The target was RnfH, a small protein with this sequence: MAEPMISIEVAYAAVDRQALIRVQVPQGSTLRAALQASAIGQQFPELDLAACPVGIFGKQVSDPEQHVIQAGDRIEVYRPLLADPKEVRRLRAAKAAEARKRES

The site lay mostly along its beta strands, with nearby loops and part of a helix. The binder was an antibody Fv, numbered sequentially along each chain, which began as: VH: QVQLVQSGAEVKKPGASVKVSCKASGYTFTSYEIHWVRQAPGQGLEWMGYIVPGNGATNYHQNFKDRVTMTRDTSISTAYMELSRLRSDDTAVYYCARGNTEFNPGKGMWPWGQGTTVTVSS VL: DIVMSQSPSSLSASVGDRVTITCKSSQSVYSSLFSKNILAWYQQKPGKSPKLLIYWTSTLHSGVPDRFSGSGSGTDFTLTISSLQPEDFATYYCQQSYKGDTFGQGTKLEIK

This is the structural model for those sequences.
């Protein structure tokens, strides 16, 4: 009757502080579900755990709501504003331009 | 003042189990990981796994996950490592070592316990 | 597992010598999230528990003499003892903690 559990890590580095939390989650958990079940949000309430960009060992995951986490994985939360605000504006402008192009 | 004190030497027969204790003092036991590392005679260090005493989470190296169980009793600040179905090549010194808090990742293991010699012979 | 390979397996040196021990990992131990290579060094004397010397590649643990230093990045790391002392006779281990925990096989340092 015991639900199979796997051990994972959840990590975040803010500008001035950081944490790496080691927890057990049910086998078969999605990345997003495992992240939300962790205590990382209590440590960093500024994070939007439902929407923040995430990766595993330095590799971004494009669909964390469907990605099944594996034992030994480290979920890495990226800061909500990716690195450089100029880069974020550039990406948004490029996406808007691409969408407009497809409409024409 | 930060100390890990382990239980005494054990002599076991093949097929038996051994349970080694590691009593912590001088710090908040539930805030730090406890790692277990063994060393066969004349050999290097072999990581076995960890326990997080605050929530009981464990992670075992693949070579041991079928035979090792790590537990703790927070009321007496003590961690335990149990290895079952012992073989002669499990003869080693078994160490506990304190890992890091969740706020200080990757800072290595210190202090270490004094080691517990486990001898497995027929 | 990330395999940690040390070289040399053993060496002899005289008091006052500069000694370098290398450690290579089978894959990168660099964490971009923490901006650190998650690599530690330990000293172990016969019959004793290991002692932490260095973590994060180059940060000396409290109480470690400054003749010990560490360097490297990615997969290639070194431990240096700038002026060897008689009490430095020991076996030295590197350890990665980026993905799991793995020790190198050790380097035995003998003092002439």
């Amino acid at each position: 009757m015991a639900e199979p559990m796997i051990s994972i890590e959840v990590a975040y580095a803010a500008v001035d502080r950081q944490a790496l939390i080691r927890v057990q989650v049910p086998q078969g958990s999605t990345l997003r579900a495992a992240l939300q079940a962790s205590a990382i949000g209590q440590q960093f309430p500024e994070l939007d755990l439902a929407a923040c960009p995430v990766g595993i060992f330095g590799k971004q995951v494009s669909d964390p709501e469907q990605h099944v986490i594996q034992a030994g994985d480290r979920i890495e939360v990226y800061r909500p504003l990716l690195a450089d605000p100029k880069e974020v504006r550039r990406l948004r402008a490029a996406k808007a331009a691409e969408a407009r192009k497809r409409e024409s | 003042q930060v100390q890990l004190v382990q239980s005494g030497a054990e002599v076991k027969k093949p097929g038996a189990s051994v349970k080694v204790s590691c009593k912590a003092s001088g710090y908040t036991f539930t805030s730090y990981e406890i790692h277990w590392v063994r060393q066969a005679p004349g050999q290097g260090l072999e990581w076995m796994g960890y326990i997080v005493p605050g929530n009981g989470a464990t992670n075992y190296h693949q070579n041991f996950k079928d035979r090792v169980t790590m537990t703790r009793d927070t009321s007496i600040s003590t961690a335990y490592m149990e290895l079952s179905r012992l073989r002669s090549d499990d003869t080693a010194v078994y160490y506990c070592a304190r890992g890091n808090t969740e706020f200080n990742p990757g800072k290595g293991m210190w202090p270490w316990g004094q080691g517990t010699t486990v001898t497995v012979s027929s | 597992d990330i395999v940690m390979s040390q070289s040399p397996s053993s060496l002899s040196a005289s008091v006052g010598d500069r000694v370098t021990i290398t450690c290579k990992s089978s894959q990168s131990v660099y964490s971009s999230l923490f901006s650190k290579n998650i690599l530690a060094w330990y000293q172990q004397k016969p019959g004793k528990s290991p002692k932490l010397l260095i973590y994060w590649t180059s940060t000396l643990h409290s109480g470690v003499p400054d003749r010990f230093s560490g360097s490297g990045s990615g997969t290639d790391f070194t431990l240096t003892i700038s002026s060897l002392q008689p009490e430095d006779f020991a076996t030295y281990y590197c350890q990665q903690s980026y993905k799991g925990d793995t020790f190198g096989q050790g380097t035995k340092l003998e003092i002439k």

All structures and outcomes described here are unverified predictions, computed rather than measured.

The first design put glutamate in place of light-chain His61 (CDR-L2), which had no stable contact, and leucine in place of light-chain Tyr98 (CDR-L3), which rested against target Phe57 and hydrogen-bonded through its backbone to target Arg74. Think of the pair as a large predicted downgrade from the start. No reliable binding geometry emerged, though leucine may have been a poor substitute for a ring beside Phe57.

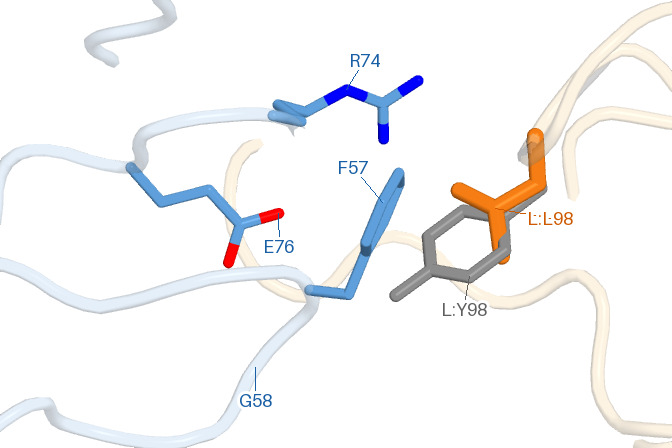
Leucine (orange) in place of light-chain Tyr98 (gray), overlaid on the starting pose near target Phe57 and Arg74 (blue). Each close-up shows one of several predicted models, with close polar atoms joined by dashes; the discussion ignores those that don't recur across predictions.

The next design repeated leucine in place of light-chain Tyr98, with valine in place of light-chain Leu33 (CDR-L1), which touched target Ala11, Tyr12, Ala13 and Glu76. Predicted binding was severely impaired. The new contacts were uncertain, but suspicion fell on the recurring loss of tyrosine.

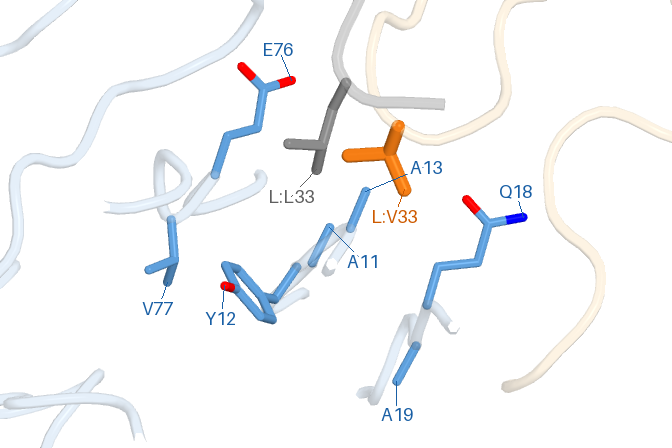
Valine in place of light-chain Leu33, near target Ala11, Tyr12, Ala13 and Glu76.

On the heavy chain, glutamate in place of Val52 (CDR-H2) came with leucine in place of Phe103 (CDR-H3). The old residues met target Arg22 and Gln43, respectively. The computed call was strongly unfavorable. No dependable complex resulted; glutamate can pair with arginine, but burying its charge may have been costly.

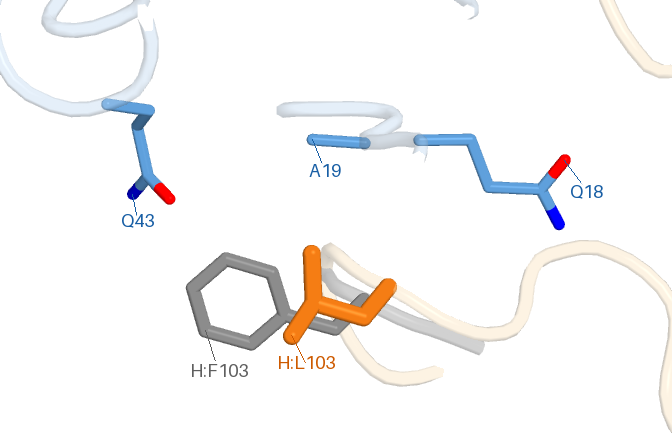
Leucine in place of heavy-chain Phe103, overlaid on the starting pose near target Gln43.

Arginine in place of heavy-chain Pro105 (CDR-H3) was paired with tyrosine in place of light-chain Phe34 (CDR-L1). Both originals touched target Gln18 and Leu20, and the phenylalanine also covered target Ala11 and Ala13. This counted as a predicted downgrade. The geometry was unresolved, but added polarity may have suited this largely nonpolar patch poorly.

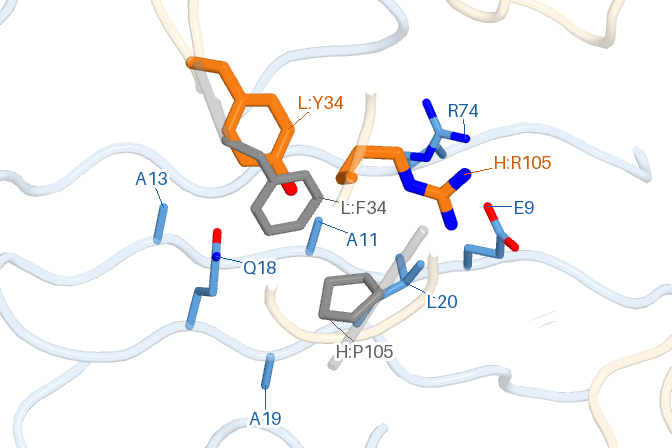
Tyrosine in place of light-chain Phe34 and arginine in place of heavy-chain Pro105, near target Gln18 and Leu20.

Valine in place of heavy-chain Ala57 (CDR-H2), which lay against target Val23 and Gln24, accompanied aspartate in place of light-chain Ser97 (CDR-L3), which grazed target Arg74. Modelled binding was impaired. There were no trustworthy contacts to explain why.

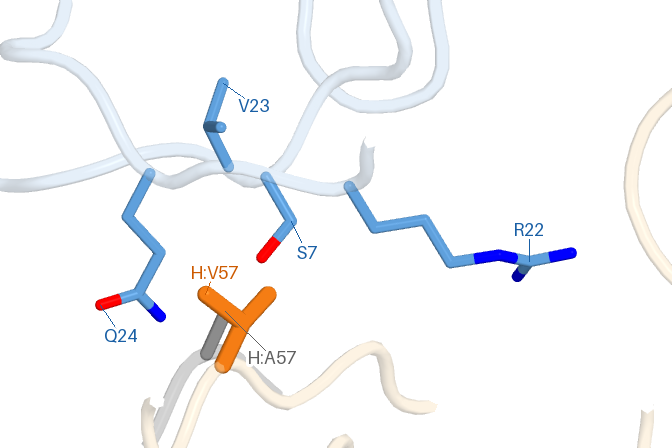
Valine in place of heavy-chain Ala57, near target Val23 and Gln24.

Leucine in place of light-chain Tyr98, the neighbor of target Phe57, returned alongside glycine in place of heavy-chain Lys107 (CDR-H3), which lacked a lasting contact. The predicted verdict was strongly unfavorable. Placement was again uncertain, but three large setbacks sharing one substitution suggested that the tyrosine mattered.

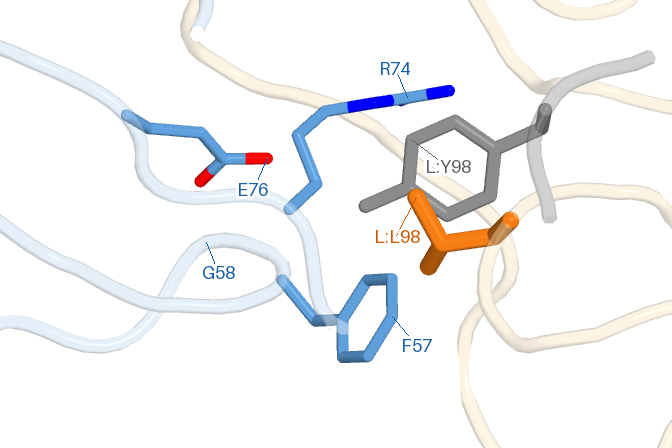
Leucine in place of light-chain Tyr98, near target Phe57 and Arg74.

Another design had phenylalanine in place of light-chain Leu33, which covered target Ala11 to Ala13 and Glu76, and serine in place of light-chain Lys99 (CDR-L3), which leaned on target Phe57. Think of it as a modelled downgrade. Its contacts were unclear, though serine may have been too short to reach Phe57.

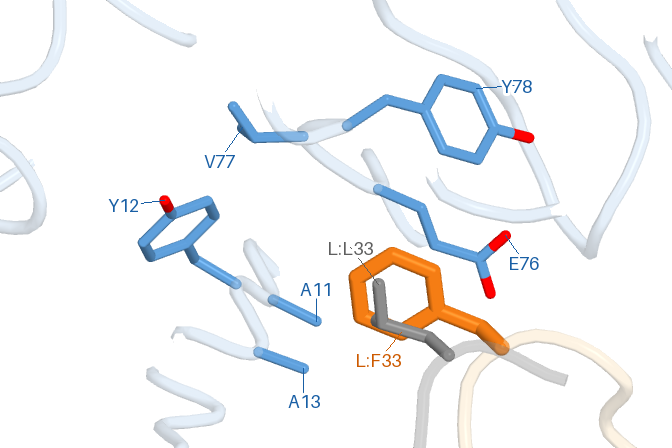
Phenylalanine in place of light-chain Leu33, near target Tyr12 and Glu76.

Histidine in place of heavy-chain Asn59 (CDR-H2), which brushed target Ser7, joined leucine in place of heavy-chain Phe103, which touched target Gln43. Expected binding was impaired. No firm pose emerged; both designs with this leucine had lost ground, hinting that Gln43 preferred a flat ring.

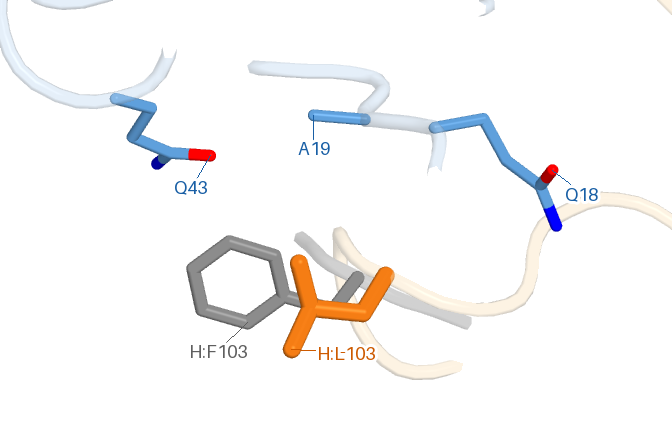
Leucine in place of heavy-chain Phe103, near target Gln18 and Gln43.

Still on the starting design, phenylalanine in place of light-chain Leu33, over target Ala11 to Ala13 and Glu76, was combined with glutamate in place of light-chain Ile38 (CDR-L1), which had no consistent contact. The computed call was favorable, and this became the running best. Glu38 formed a salt bridge with target Arg74, while Phe33 lay against target Glu76, Val77 and Tyr78. Since the phenylalanine had also appeared in a losing design, the charge pair was the likelier source of the gain.

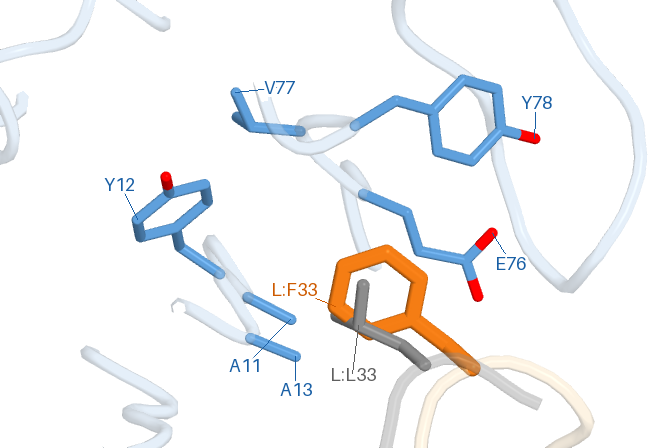
Phenylalanine in place of light-chain Leu33, near target Glu76, Val77 and Tyr78.

From there came serine in place of heavy-chain Ala57, beside target Val23 and Gln24, and glutamine in place of light-chain Glu38, the partner of target Arg74. The pair amounted to a large predicted downgrade. The complex was poorly defined, but neutral glutamine cannot form a salt bridge, which plausibly contributed.

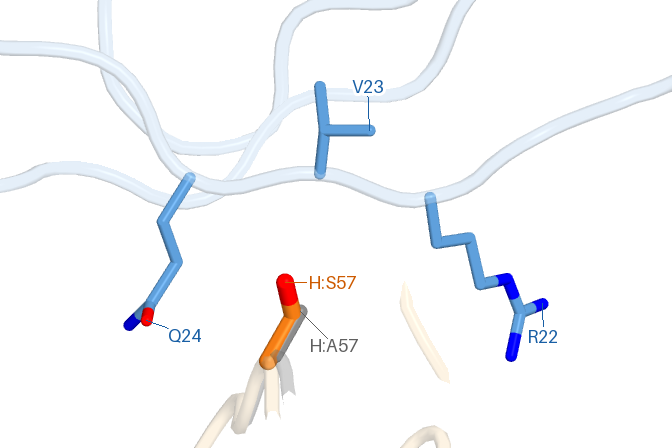
Serine in place of heavy-chain Ala57, near target Arg22, Val23 and Gln24.

The following design had glutamate in place of heavy-chain Phe103, now only skimming target Gln18 and Gln43, plus glutamate in place of light-chain Ser97 and glycine in place of light-chain Tyr98. Both light-chain backbones had hydrogen-bonded to target Arg74, and the tyrosine had touched target Phe57. Predicted binding was greatly impaired. The arrangement was unresolved, though glycine removed the ring and may have loosened the loop holding Arg74.

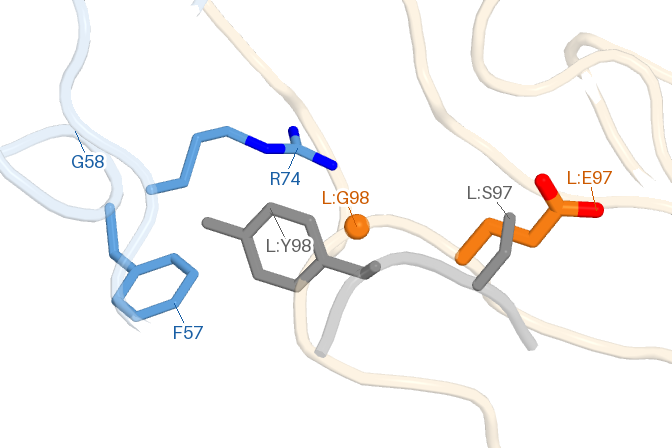
Glutamate in place of light-chain Ser97 and glycine in place of light-chain Tyr98, near target Phe57 and Arg74.

Valine in place of heavy-chain Ala57, next to target Val23 and Gln24, was then tried with tyrosine in place of light-chain Phe33, on target Glu76 to Tyr78, and alanine in place of light-chain Thr57 (CDR-L2), which held no stable contact. The predicted call was strongly favorable, and all three entered the running best. Tyr33 hydrogen-bonded to the backbone of target Ala11, Ala13 and Val77, and spanned both the Ala11 to Ala13 and Glu76 to Tyr78 stretches. Val57 touched target Arg22 and Gln24, while the new alanine stayed uninvolved. Heavy-chain Glu33 (CDR-H1) lost its packing against Arg22 but kept their salt bridge. Fuller coverage of the strands probably helped, though no substitution was isolated.

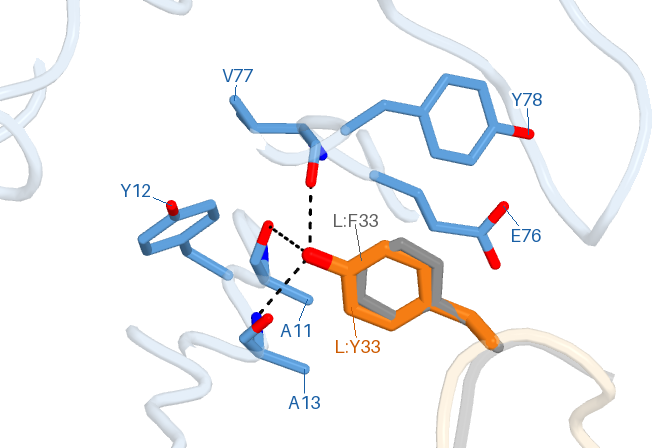
Tyrosine in place of light-chain Phe33, near target Ala11, Ala13 and Val77.

Aspartate in place of heavy-chain Glu33 and glutamine in place of light-chain Glu38 altered the salt-bridge partners of target Arg22 and Arg74, respectively. With them came tryptophan in place of light-chain Lys99, which touched target Phe57. Think of the set as a large computed downgrade. No clear geometry emerged, but shortening one acid and neutralizing the other could have compromised both bridges.

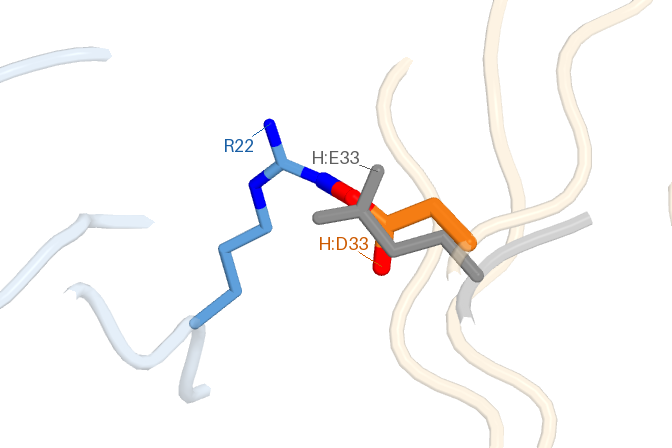
Aspartate in place of heavy-chain Glu33, near target Arg22.

Histidine in place of light-chain Tyr98 and phenylalanine in place of light-chain Lys99 changed both residues resting on target Phe57. Modelled binding was severely impaired. The contacts could not be established, but simply offering rings to Phe57 appeared insufficient.

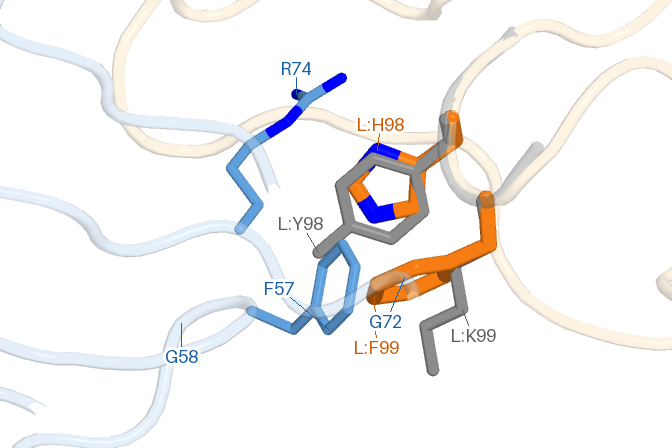
Histidine in place of light-chain Tyr98 and phenylalanine in place of light-chain Lys99, overlaid on the earlier pose near target Phe57.

Asparagine in place of heavy-chain Trp110 (CDR-H3), which had no persistent contact, accompanied valine in place of light-chain Tyr33, which hydrogen-bonded to the backbone of target Ala11, Ala13 and Val77. The computed verdict was favorable, making this the running best. Val33 gave up those bonds but still touched target Ala11, Tyr12, Ala13, Glu76 and Tyr78, and Asn110 remained unengaged. On the heavy chain, Glu33 regained its packing against target Arg22, Tyr50 hydrogen-bonded to that arginine, and Phe103 settled against target Gln43, while Glu102 lost touch with target Ile21. The tyrosine's bonds thus seemed dispensable, and either substitution may have adjusted the overall fit.

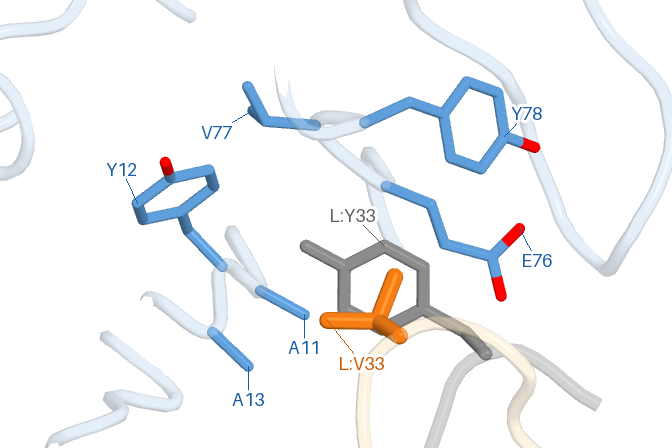
Valine in place of light-chain Tyr33, near target Ala11, Tyr12, Ala13 and Tyr78.

Alanine in place of heavy-chain Val57, by then touching target Arg22 to Gln24, was paired with leucine in place of light-chain Phe34, which covered target Ala11, Ala13 and Gln18 to Leu20. This was a predicted downgrade. Ala57 reached only target Gln24, and Leu34 only target Gln18. Heavy-chain Asn59 left target Ser7 and light-chain Val33 left target Ala13, although heavy-chain Asn55 and Glu102 gained contacts with the target's Arg22 backbone and Ile21. The smaller side chains probably left too much surface uncovered.

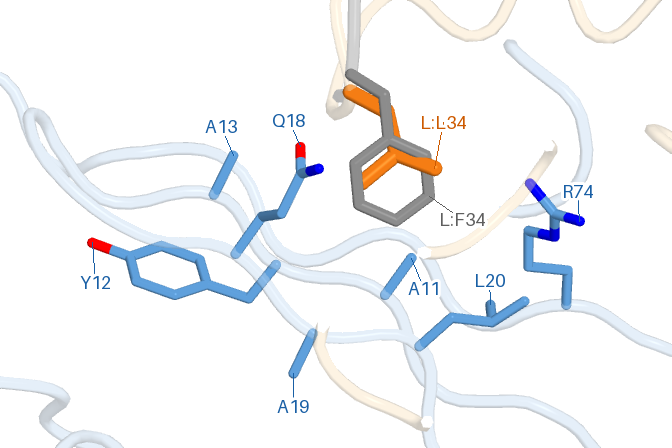
Leucine in place of light-chain Phe34, near target Ala13, Gln18 and Leu20.

The best design overall carried heavy-chain Val57 and Asn110 with light-chain Val33, Glu38 and Ala57. It had a confidently modelled interface and was predicted to bind far better than the start: VH: QVQLVQSGAEVKKPGASVKVSCKASGYTFTSYEIHWVRQAPGQGLEWMGYIVPGNGVTNYHQNFKDRVTMTRDTSISTAYMELSRLRSDDTAVYYCARGNTEFNPGKGMNPWGQGTTVTVSS VL: DIVMSQSPSSLSASVGDRVTITCKSSQSVYSSVFSKNELAWYQQKPGKSPKLLIYWASTLHSGVPDRFSGSGSGTDFTLTISSLQPEDFATYYCQQSYKGDTFGQGTKLEIK

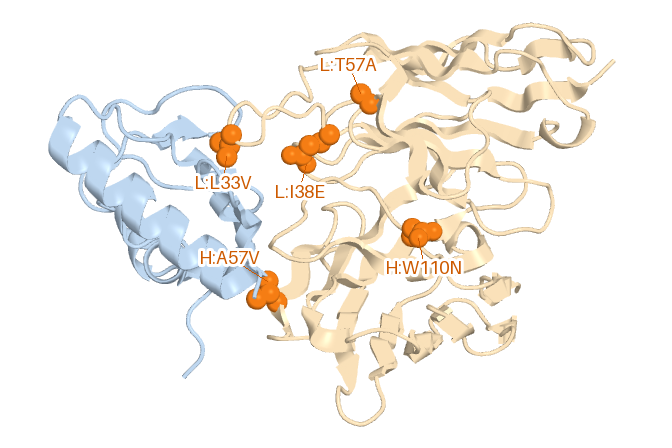
The final complex, with the target pale blue, the binder pale orange and side chains differing from the start as orange spheres.

The predictions favored an acidic partner for each of two target arginines: light-chain Glu38 for Arg74, and heavy-chain Glu33 for Arg22, supported by heavy-chain Tyr50, Val52 and Val57. Over the target's Ala11, Ala13 and Leu20 patch, they favored nonpolar cover from light-chain Phe34 and heavy-chain Pro105, with valine or tyrosine at light-chain position 33. Heavy-chain Glu102 paired backbones with target Leu20 and joined heavy-chain Phe103 at target Gln43. Light-chain Tyr98 and Lys99 lay against target Phe57, the tyrosine also hydrogen-bonding to target Gly58, Arg74 and Glu76. Although substitutions were never tested singly, the predictions argued against replacing those two residues, neutralizing light-chain Glu38, shrinking either interface phenylalanine, or putting charge at heavy-chain Val52 or Pro105.